# Substitutions in a minibinder against CheW

The target is the chemotaxis protein CheW from Halomonas.

Target sequence: MPTVALVAFSTGHYRYALEASQVRRLTLHADVERVIRAAALLGLPDNDAPPDRWLTLSDAQGVWQLGVGGSVELIEWPASALYPLPALVKARALAPLCGVAMQGARAELWLLDAERLTGPTAPATDT

Starting binder sequence: SMEEVIEEIYQRLRKDMPYLSKEFSMILAPIVYAVVAYFYPGEDKGEVVDEEWPILLAELKRRYP

All structures and binding outcomes described here are computed predictions, and none has been measured.

## Round 1

How does the starting binder, the first parent, respond to p.Ile31Tyr?

Result: Predicted binding is much weaker. Ile31, on the binder's second helix, rests against target Tyr83 and Met102, whereas the tyrosine variant cannot be placed reliably on CheW. A long ring with a polar tip is probably too large for this hydrophobic site. The parent is kept.

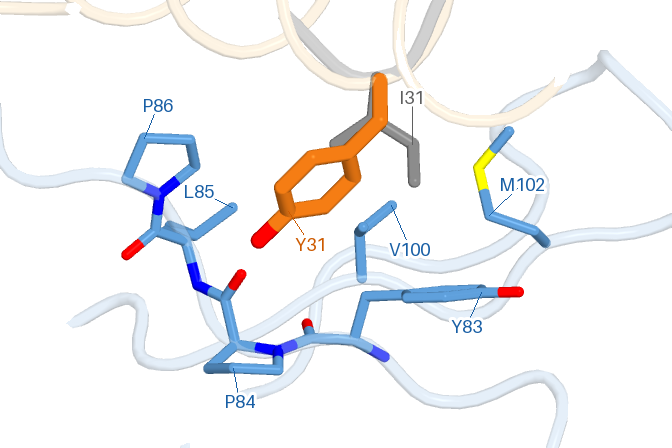
The p.Ile31Tyr variant laid onto the parent's pose near target Tyr83 and Met102, with the old side chain gray, the new one orange and target residues blue. Here and below, any dashes link polar atoms that lie close in one sampled model; the text goes by what most predictions agree on, which may be fewer bonds.

## Round 2

What follows from p.Ala34Ile + p.Val36Met + p.Tyr38Ile, all in helix 2?

Result: The calculation strongly disfavors the combination, and it is dropped. In the parent, Ala34 touches target Trp110 and Val36 has no lasting target contact. Binder Tyr38 lies against target Tyr14, Tyr16, Leu97 and Trp110, with a hydrogen bond to Tyr16. The variant yields no dependable complex. Crowding at 34 or losing the ring at 38 could be responsible, but this round cannot separate the substitutions.

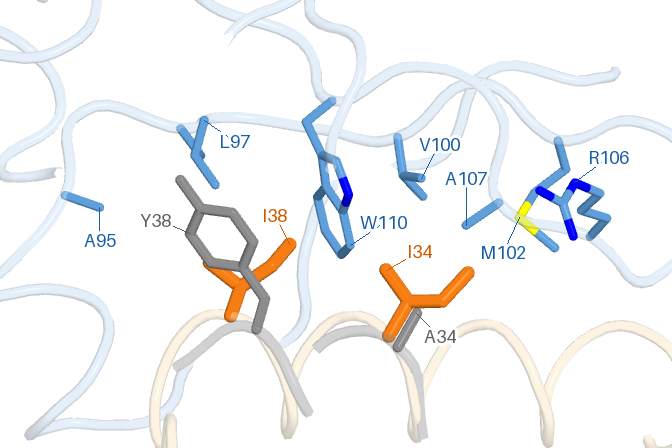
Substitutions p.Ala34Ile + p.Tyr38Ile overlaid on the parent's pose, near target Leu97, Met102 and Trp110.

## Round 3

What does p.Ile31Val do to predicted binding?

Result: It is predicted to be tolerated, with essentially no change. Valine reaches target Tyr83 and Met102 as isoleucine does, suggesting that a branched aliphatic side chain one carbon smaller still fits. The parent retains Ile31.

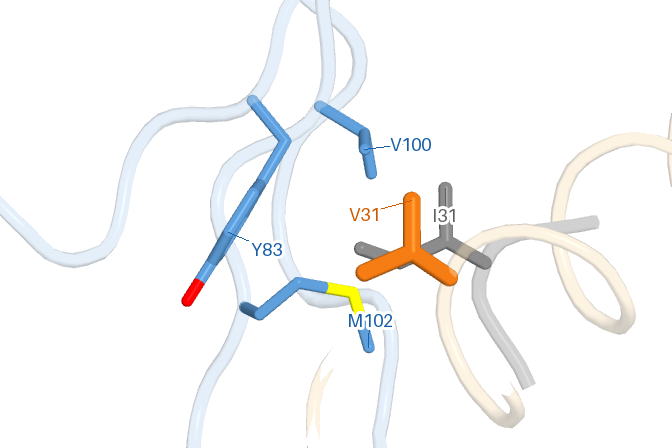
Substitution p.Ile31Val beside target Tyr83, Val100 and Met102.

## Round 4

How does p.Glu59Ser, in helix 3, compare with the parent?

Result: It outperforms the parent in silico and is carried forward. Glu59 leans on target Ala87, while Ser59 sits against target Pro86 and hydrogen-bonds to the Ala87 backbone. A short hydroxyl side chain plausibly suits this uncharged stretch of loop better than a long, charged one, since it can pair with the main chain at close range.

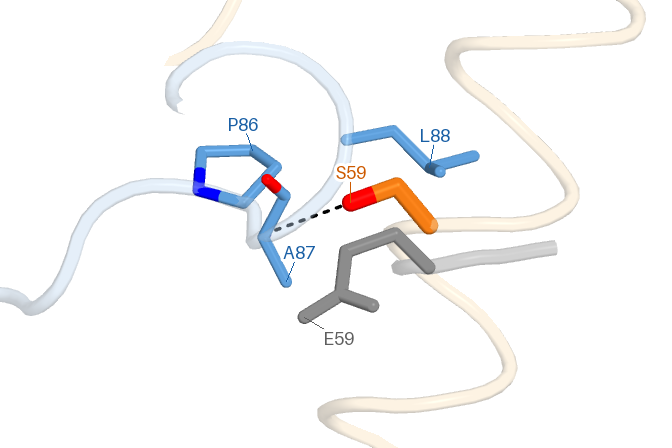
Substitution p.Glu59Ser with target Pro86, Ala87 and Leu88.

## Round 5

With Ser59 in place, what is the effect of p.Ile31Val + p.Phe39Trp + p.Tyr40Phe?

Result: Predicted affinity falls steeply, so the parent stands. In this parent, Ile31 meets target Tyr83 and Met102, Phe39 at the end of helix 2 meets target Ala95, and the loop residue Tyr40 has no consistent partner on CheW. The variant's binding mode is unresolved. Because Val31 alone is tolerated in round 3, suspicion falls on the larger ring at 39, the missing hydroxyl at 40, or both.

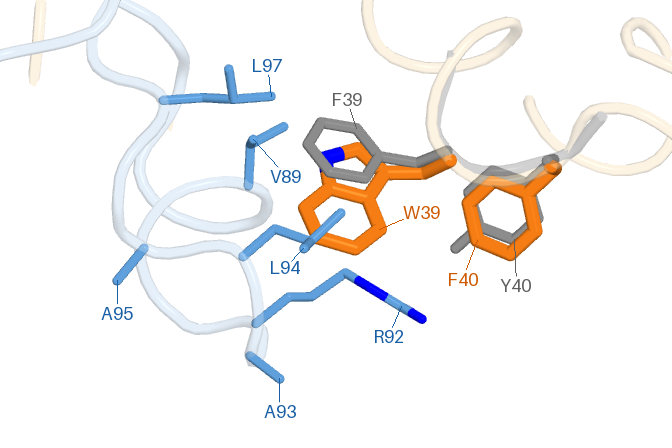
Substitutions p.Phe39Trp + p.Tyr40Phe near target Arg92, Ala95 and Leu97.

## Round 6

How does the binder fare with p.Ile31Phe?

Result: The substitution is predicted to be severely damaging and is not kept. Isoleucine's packing against target Tyr83 and Met102 gives way to a complex with no trustworthy arrangement. Phenylalanine lacks tyrosine's hydroxyl yet also fares badly, so ring bulk is the likelier problem for both.

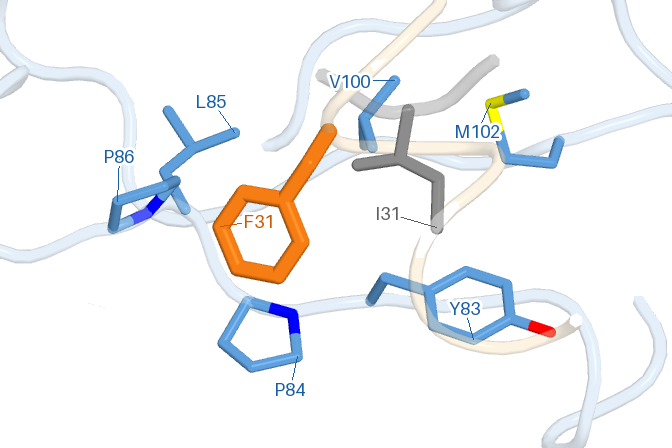
The p.Ile31Phe variant superimposed on the parent's pose, with target Tyr83, Leu85 and Met102.

## Round 7

What happens with p.Tyr40His, in the loop after helix 2?

Result: The variant underperforms by a wide margin in silico, and Tyr40 stays. Neither tyrosine nor histidine holds a steady contact with the target here, so the contacts do not explain the loss.

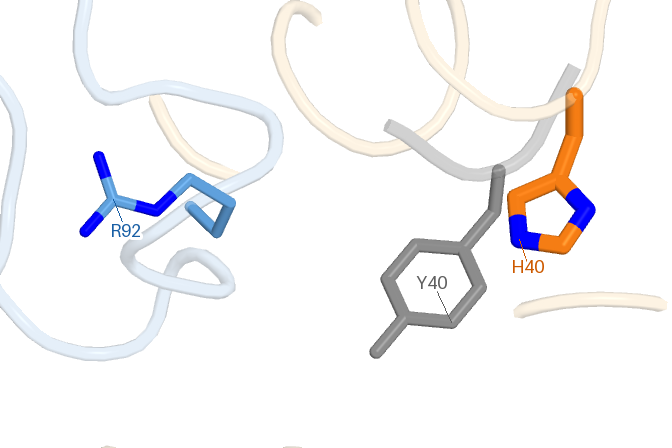
Substitution p.Tyr40His shown with target Arg92.

## Round 8

Where does p.Glu52Asp, in helix 3, leave predicted binding?

Result: Predicted binding is weaker, and the parent is unchanged. Aspartate keeps the negative charge on a side chain one carbon shorter. Neither residue engages CheW consistently, so reach may matter, but no contact shows why.

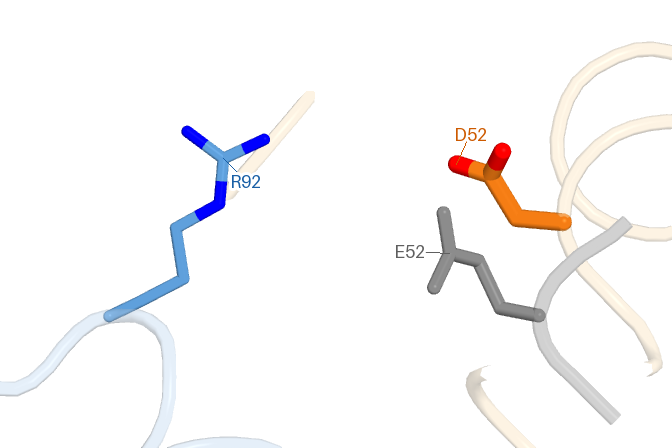
Substitution p.Glu52Asp shown with target Arg92.

## Round 9

How does the calculation treat p.Ile27Asn + p.Tyr40Gln + p.Arg63Lys?

Result: The set is heavily disfavored and left behind. The parent places Ile27, in helix 2, on target Tyr83 and Arg63, in helix 3, on target Pro84, while Tyr40 has no stable contact. No convincing bound structure emerges for the variant. Round 7 makes position 40 a suspect, although the other substitutions may contribute.

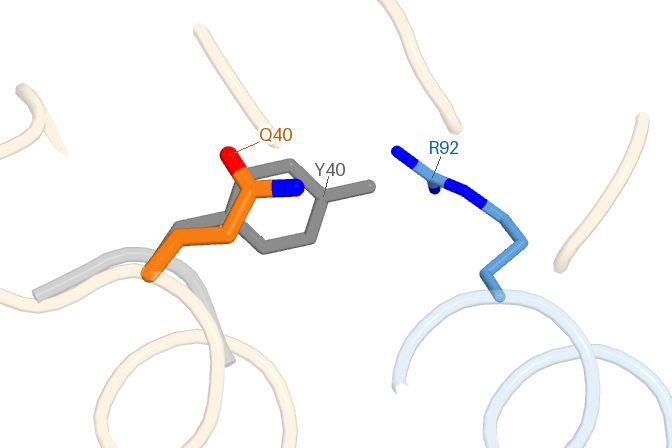
Substitution p.Tyr40Gln laid onto the parent's pose, with target Arg92.

## Round 10

What is the outcome of p.Tyr38Ile on its own?

Result: Predicted affinity falls sharply, and the parent keeps Tyr38. That residue packs among target Tyr14, Tyr16, Leu97 and Trp110 and hydrogen-bonds to Tyr16; with isoleucine, the binder's placement becomes uncertain. Isoleucine offers neither a flat ring for this aromatic cluster nor a hydroxyl, which probably explains the loss. This substitution could account for round 2 alone, though that does not clear its companions.

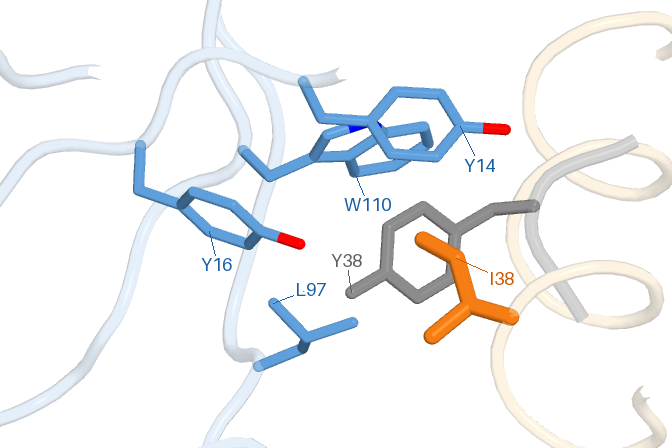
Substitution p.Tyr38Ile among target Tyr14, Tyr16, Leu97 and Trp110.

## Round 11

What comes of reversing a charge with p.Glu52Lys?

Result: The variant underperforms the parent in silico and is set aside. Like glutamate, lysine makes no persistent target contact, although binder Phe39 gains packing against target Arg92. Since aspartate is also disfavored, charge alone seems not to explain the preference for glutamate.

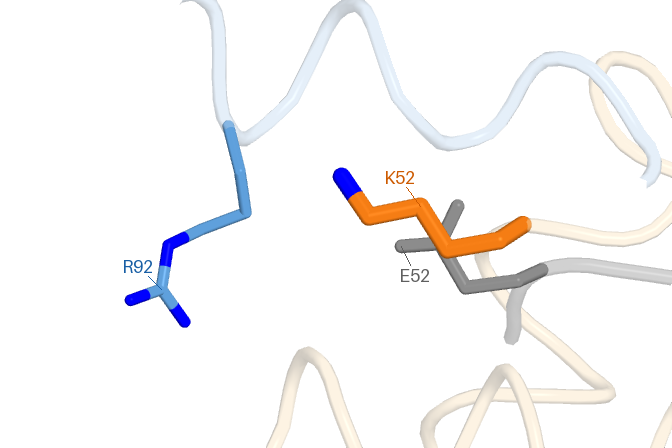
Substitution p.Glu52Lys shown with target Arg92.

## Round 12

How does an aliphatic side chain in the loop, p.Tyr40Leu, perform?

Result: Predicted binding is far weaker, so Tyr40 remains. Although the tyrosine has no regular target contact in this parent, the leucine variant lacks a well-defined docking position. Together with the histidine result, this suggests that tyrosine may help shape the binder's loop, something the contacts cannot confirm.

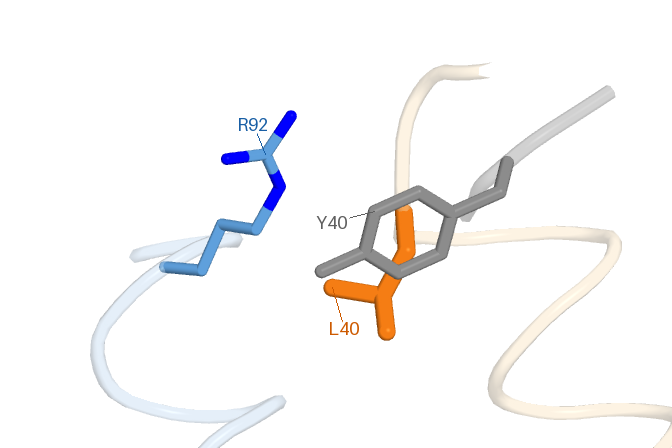
Substitution p.Tyr40Leu shown with target Arg92.

## Round 13

What does the calculation make of p.Ile27Trp?

Result: It is predicted to be highly damaging and is discarded. Ile27 lies against target Tyr83, and the tryptophan variant finds no reliable fit. Aromatic rings can stack, but the large indole may lack the room or orientation to do so here.

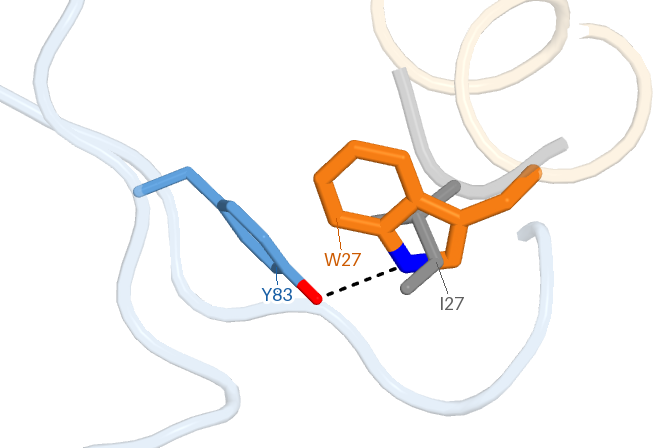
Substitution p.Ile27Trp beside target Tyr83.

## Round 14

How does p.Arg63Leu, near the end of helix 3, affect the design?

Result: Predicted affinity rises greatly, and this variant becomes the parent. Arg63 touches target Pro84, whereas Leu63 covers both Pro84 and Pro86. Elsewhere, binder Val36 now meets target Leu88, and binder Glu52 packs against target Val89 and hydrogen-bonds to its backbone. Leucine probably matches the nonpolar proline rings better than a charged side chain does, helping the binder settle along the whole loop.

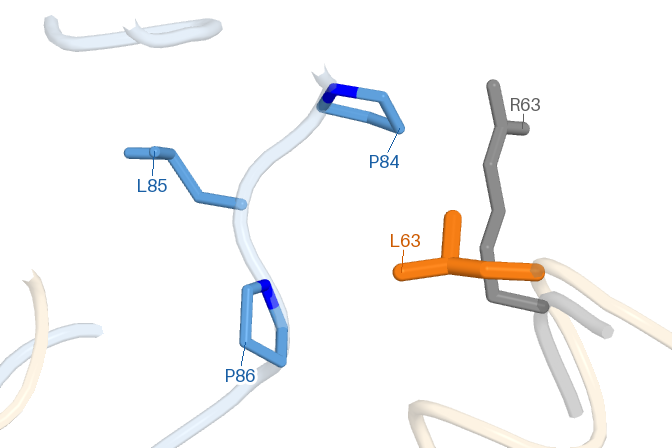
Substitution p.Arg63Leu with target Pro84, Leu85 and Pro86.

## Round 15

On the parent carrying Ser59 and Leu63, what does p.Ser25Ala + p.Ile31Val + p.Ala58Lys do?

Result: Predicted binding is about the same, and the parent is retained. Binder positions 25, in helix 2, and 58, in helix 3, have no sustained target contact before or after, and Val31 preserves the packing with target Tyr83 and Met102. Binder Phe39 picks up target Leu85, while binder Val35 loses target Leu88. The tolerance for valine agrees with round 3.

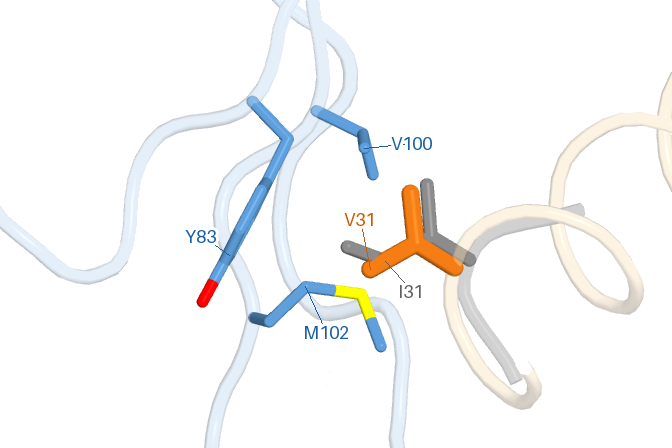
Substitution p.Ile31Val with target Tyr83, Val100 and Met102.

## Round 16

What is the combined effect of p.Ile27Lys + p.Val35Thr + p.Leu56Ile?

Result: The combination is predicted to be advantageous, and all three substitutions pass into the new parent. Lys27 only grazes target Tyr83, on which isoleucine rests. In helix 2, Thr35 keeps valine's contacts with target Pro86 and Leu88 but not Trp110. In helix 3, Ile56 keeps target Leu88 and gives up Pro86.

Binder Tyr40 gains a hydrogen bond to the backbone of target Lys90, while binder Glu52 and Leu63 lose their packing on target Leu88 and Pro86, respectively. A small shift that permits the new hydrogen bond may outweigh the lost packing, but no single substitution can be credited.

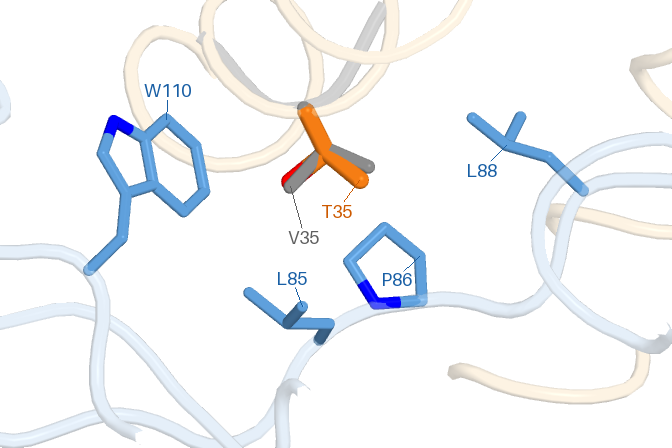
Substitution p.Val35Thr near target Pro86, Leu88 and Trp110.

## Round 17

How does this parent respond to p.Val32Lys + p.Tyr38Met + p.Phe39His in helix 2?

Result: The calculation strongly disfavors the variant, which is not adopted. In the parent, Val32 brushes target Pro86, Tyr38 occupies its aromatic cluster, and Phe39 nestles among target Leu88, Ala91, Ala95 and Leu97. The altered binder cannot be positioned with confidence. Losing Tyr38 is a likely cause given round 10, and a more polar ring at 39 or a charge at 32 may add to it.

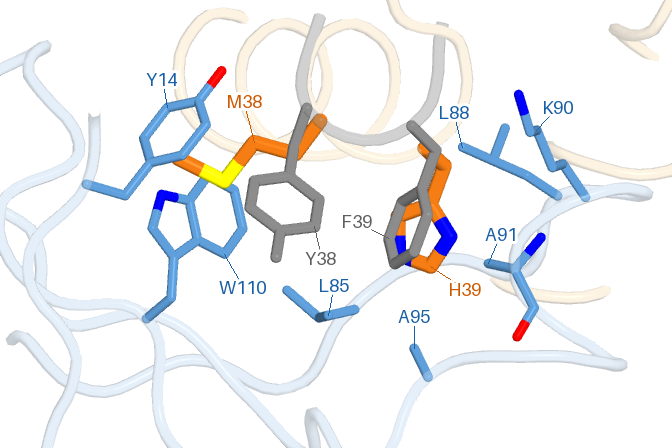
Substitutions p.Tyr38Met + p.Phe39His overlaid on the parent's pose, near target Tyr14, Leu88, Ala95 and Trp110.

## Round 18

What happens to predicted binding with p.Thr35Tyr?

Result: Predicted binding is much weaker, and Thr35 stays. Tyrosine retains threonine's contacts with target Pro86 and Leu88, adds Leu85 and hydrogen-bonds to the Pro86 backbone. Binder Ile55 also reaches target Val89. However, binder Val36 leaves target Leu88, and binder Glu52 loses its hydrogen bond to the target Val89 backbone. The large ring may win local contacts at the expense of the wider fit.

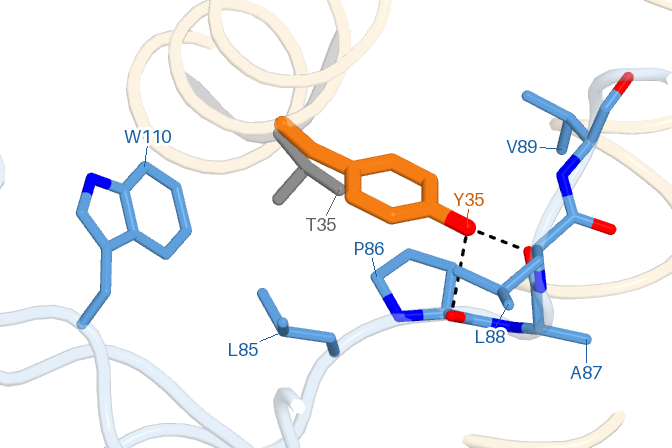
Substitution p.Thr35Tyr with target Leu85, Pro86, Leu88 and Val89.

## The resulting design

The best design is the round 16 variant, which differs from the start by p.Ile27Lys + p.Val35Thr + p.Leu56Ile + p.Glu59Ser + p.Arg63Leu. Its predicted binding is far stronger than the starting binder's, and its interface is modelled with confidence.

Final binder sequence: SMEEVIEEIYQRLRKDMPYLSKEFSMKLAPIVYATVAYFYPGEDKGEVVDEEWPIILASLKRLYP

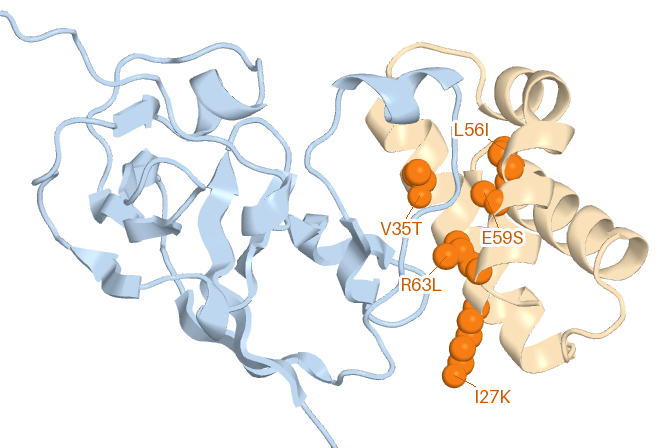
The whole final complex, with the target pale blue, the binder pale orange and side chains that differ from the start as orange spheres.

## What CheW wants from a binder

The predictions favor a largely hydrophobic face built from two helices. On binder helix 2, Tyr38 supplies a ring and a hydroxyl to the target's Tyr14, Tyr16, Leu97 and Trp110 cluster. Position 31 suits isoleucine or valine against target Tyr83 and Met102, and position 35 suits compact threonine or valine beside target Pro86 and Leu88. Binder Ala34 and Phe39 add nonpolar packing, though neither is varied alone.

Along target residues 84 to 90, the calculation favors nonpolar packing combined with hydrogen bonds to the backbone. Binder Leu63 and Ile56 cover target Pro84 and Leu88, while binder Ser59, Glu52 and Tyr40 bond to the main chain of target Ala87, Val89 and Lys90, respectively.

The predictions argue against large aromatic side chains at binder positions 27, 31 and 35, and against replacing Tyr38, Tyr40 or Glu52. The last two matter even in parents where they show no steady target contact. At 59 and 63, serine and leucine are favored over the long, charged glutamate and arginine.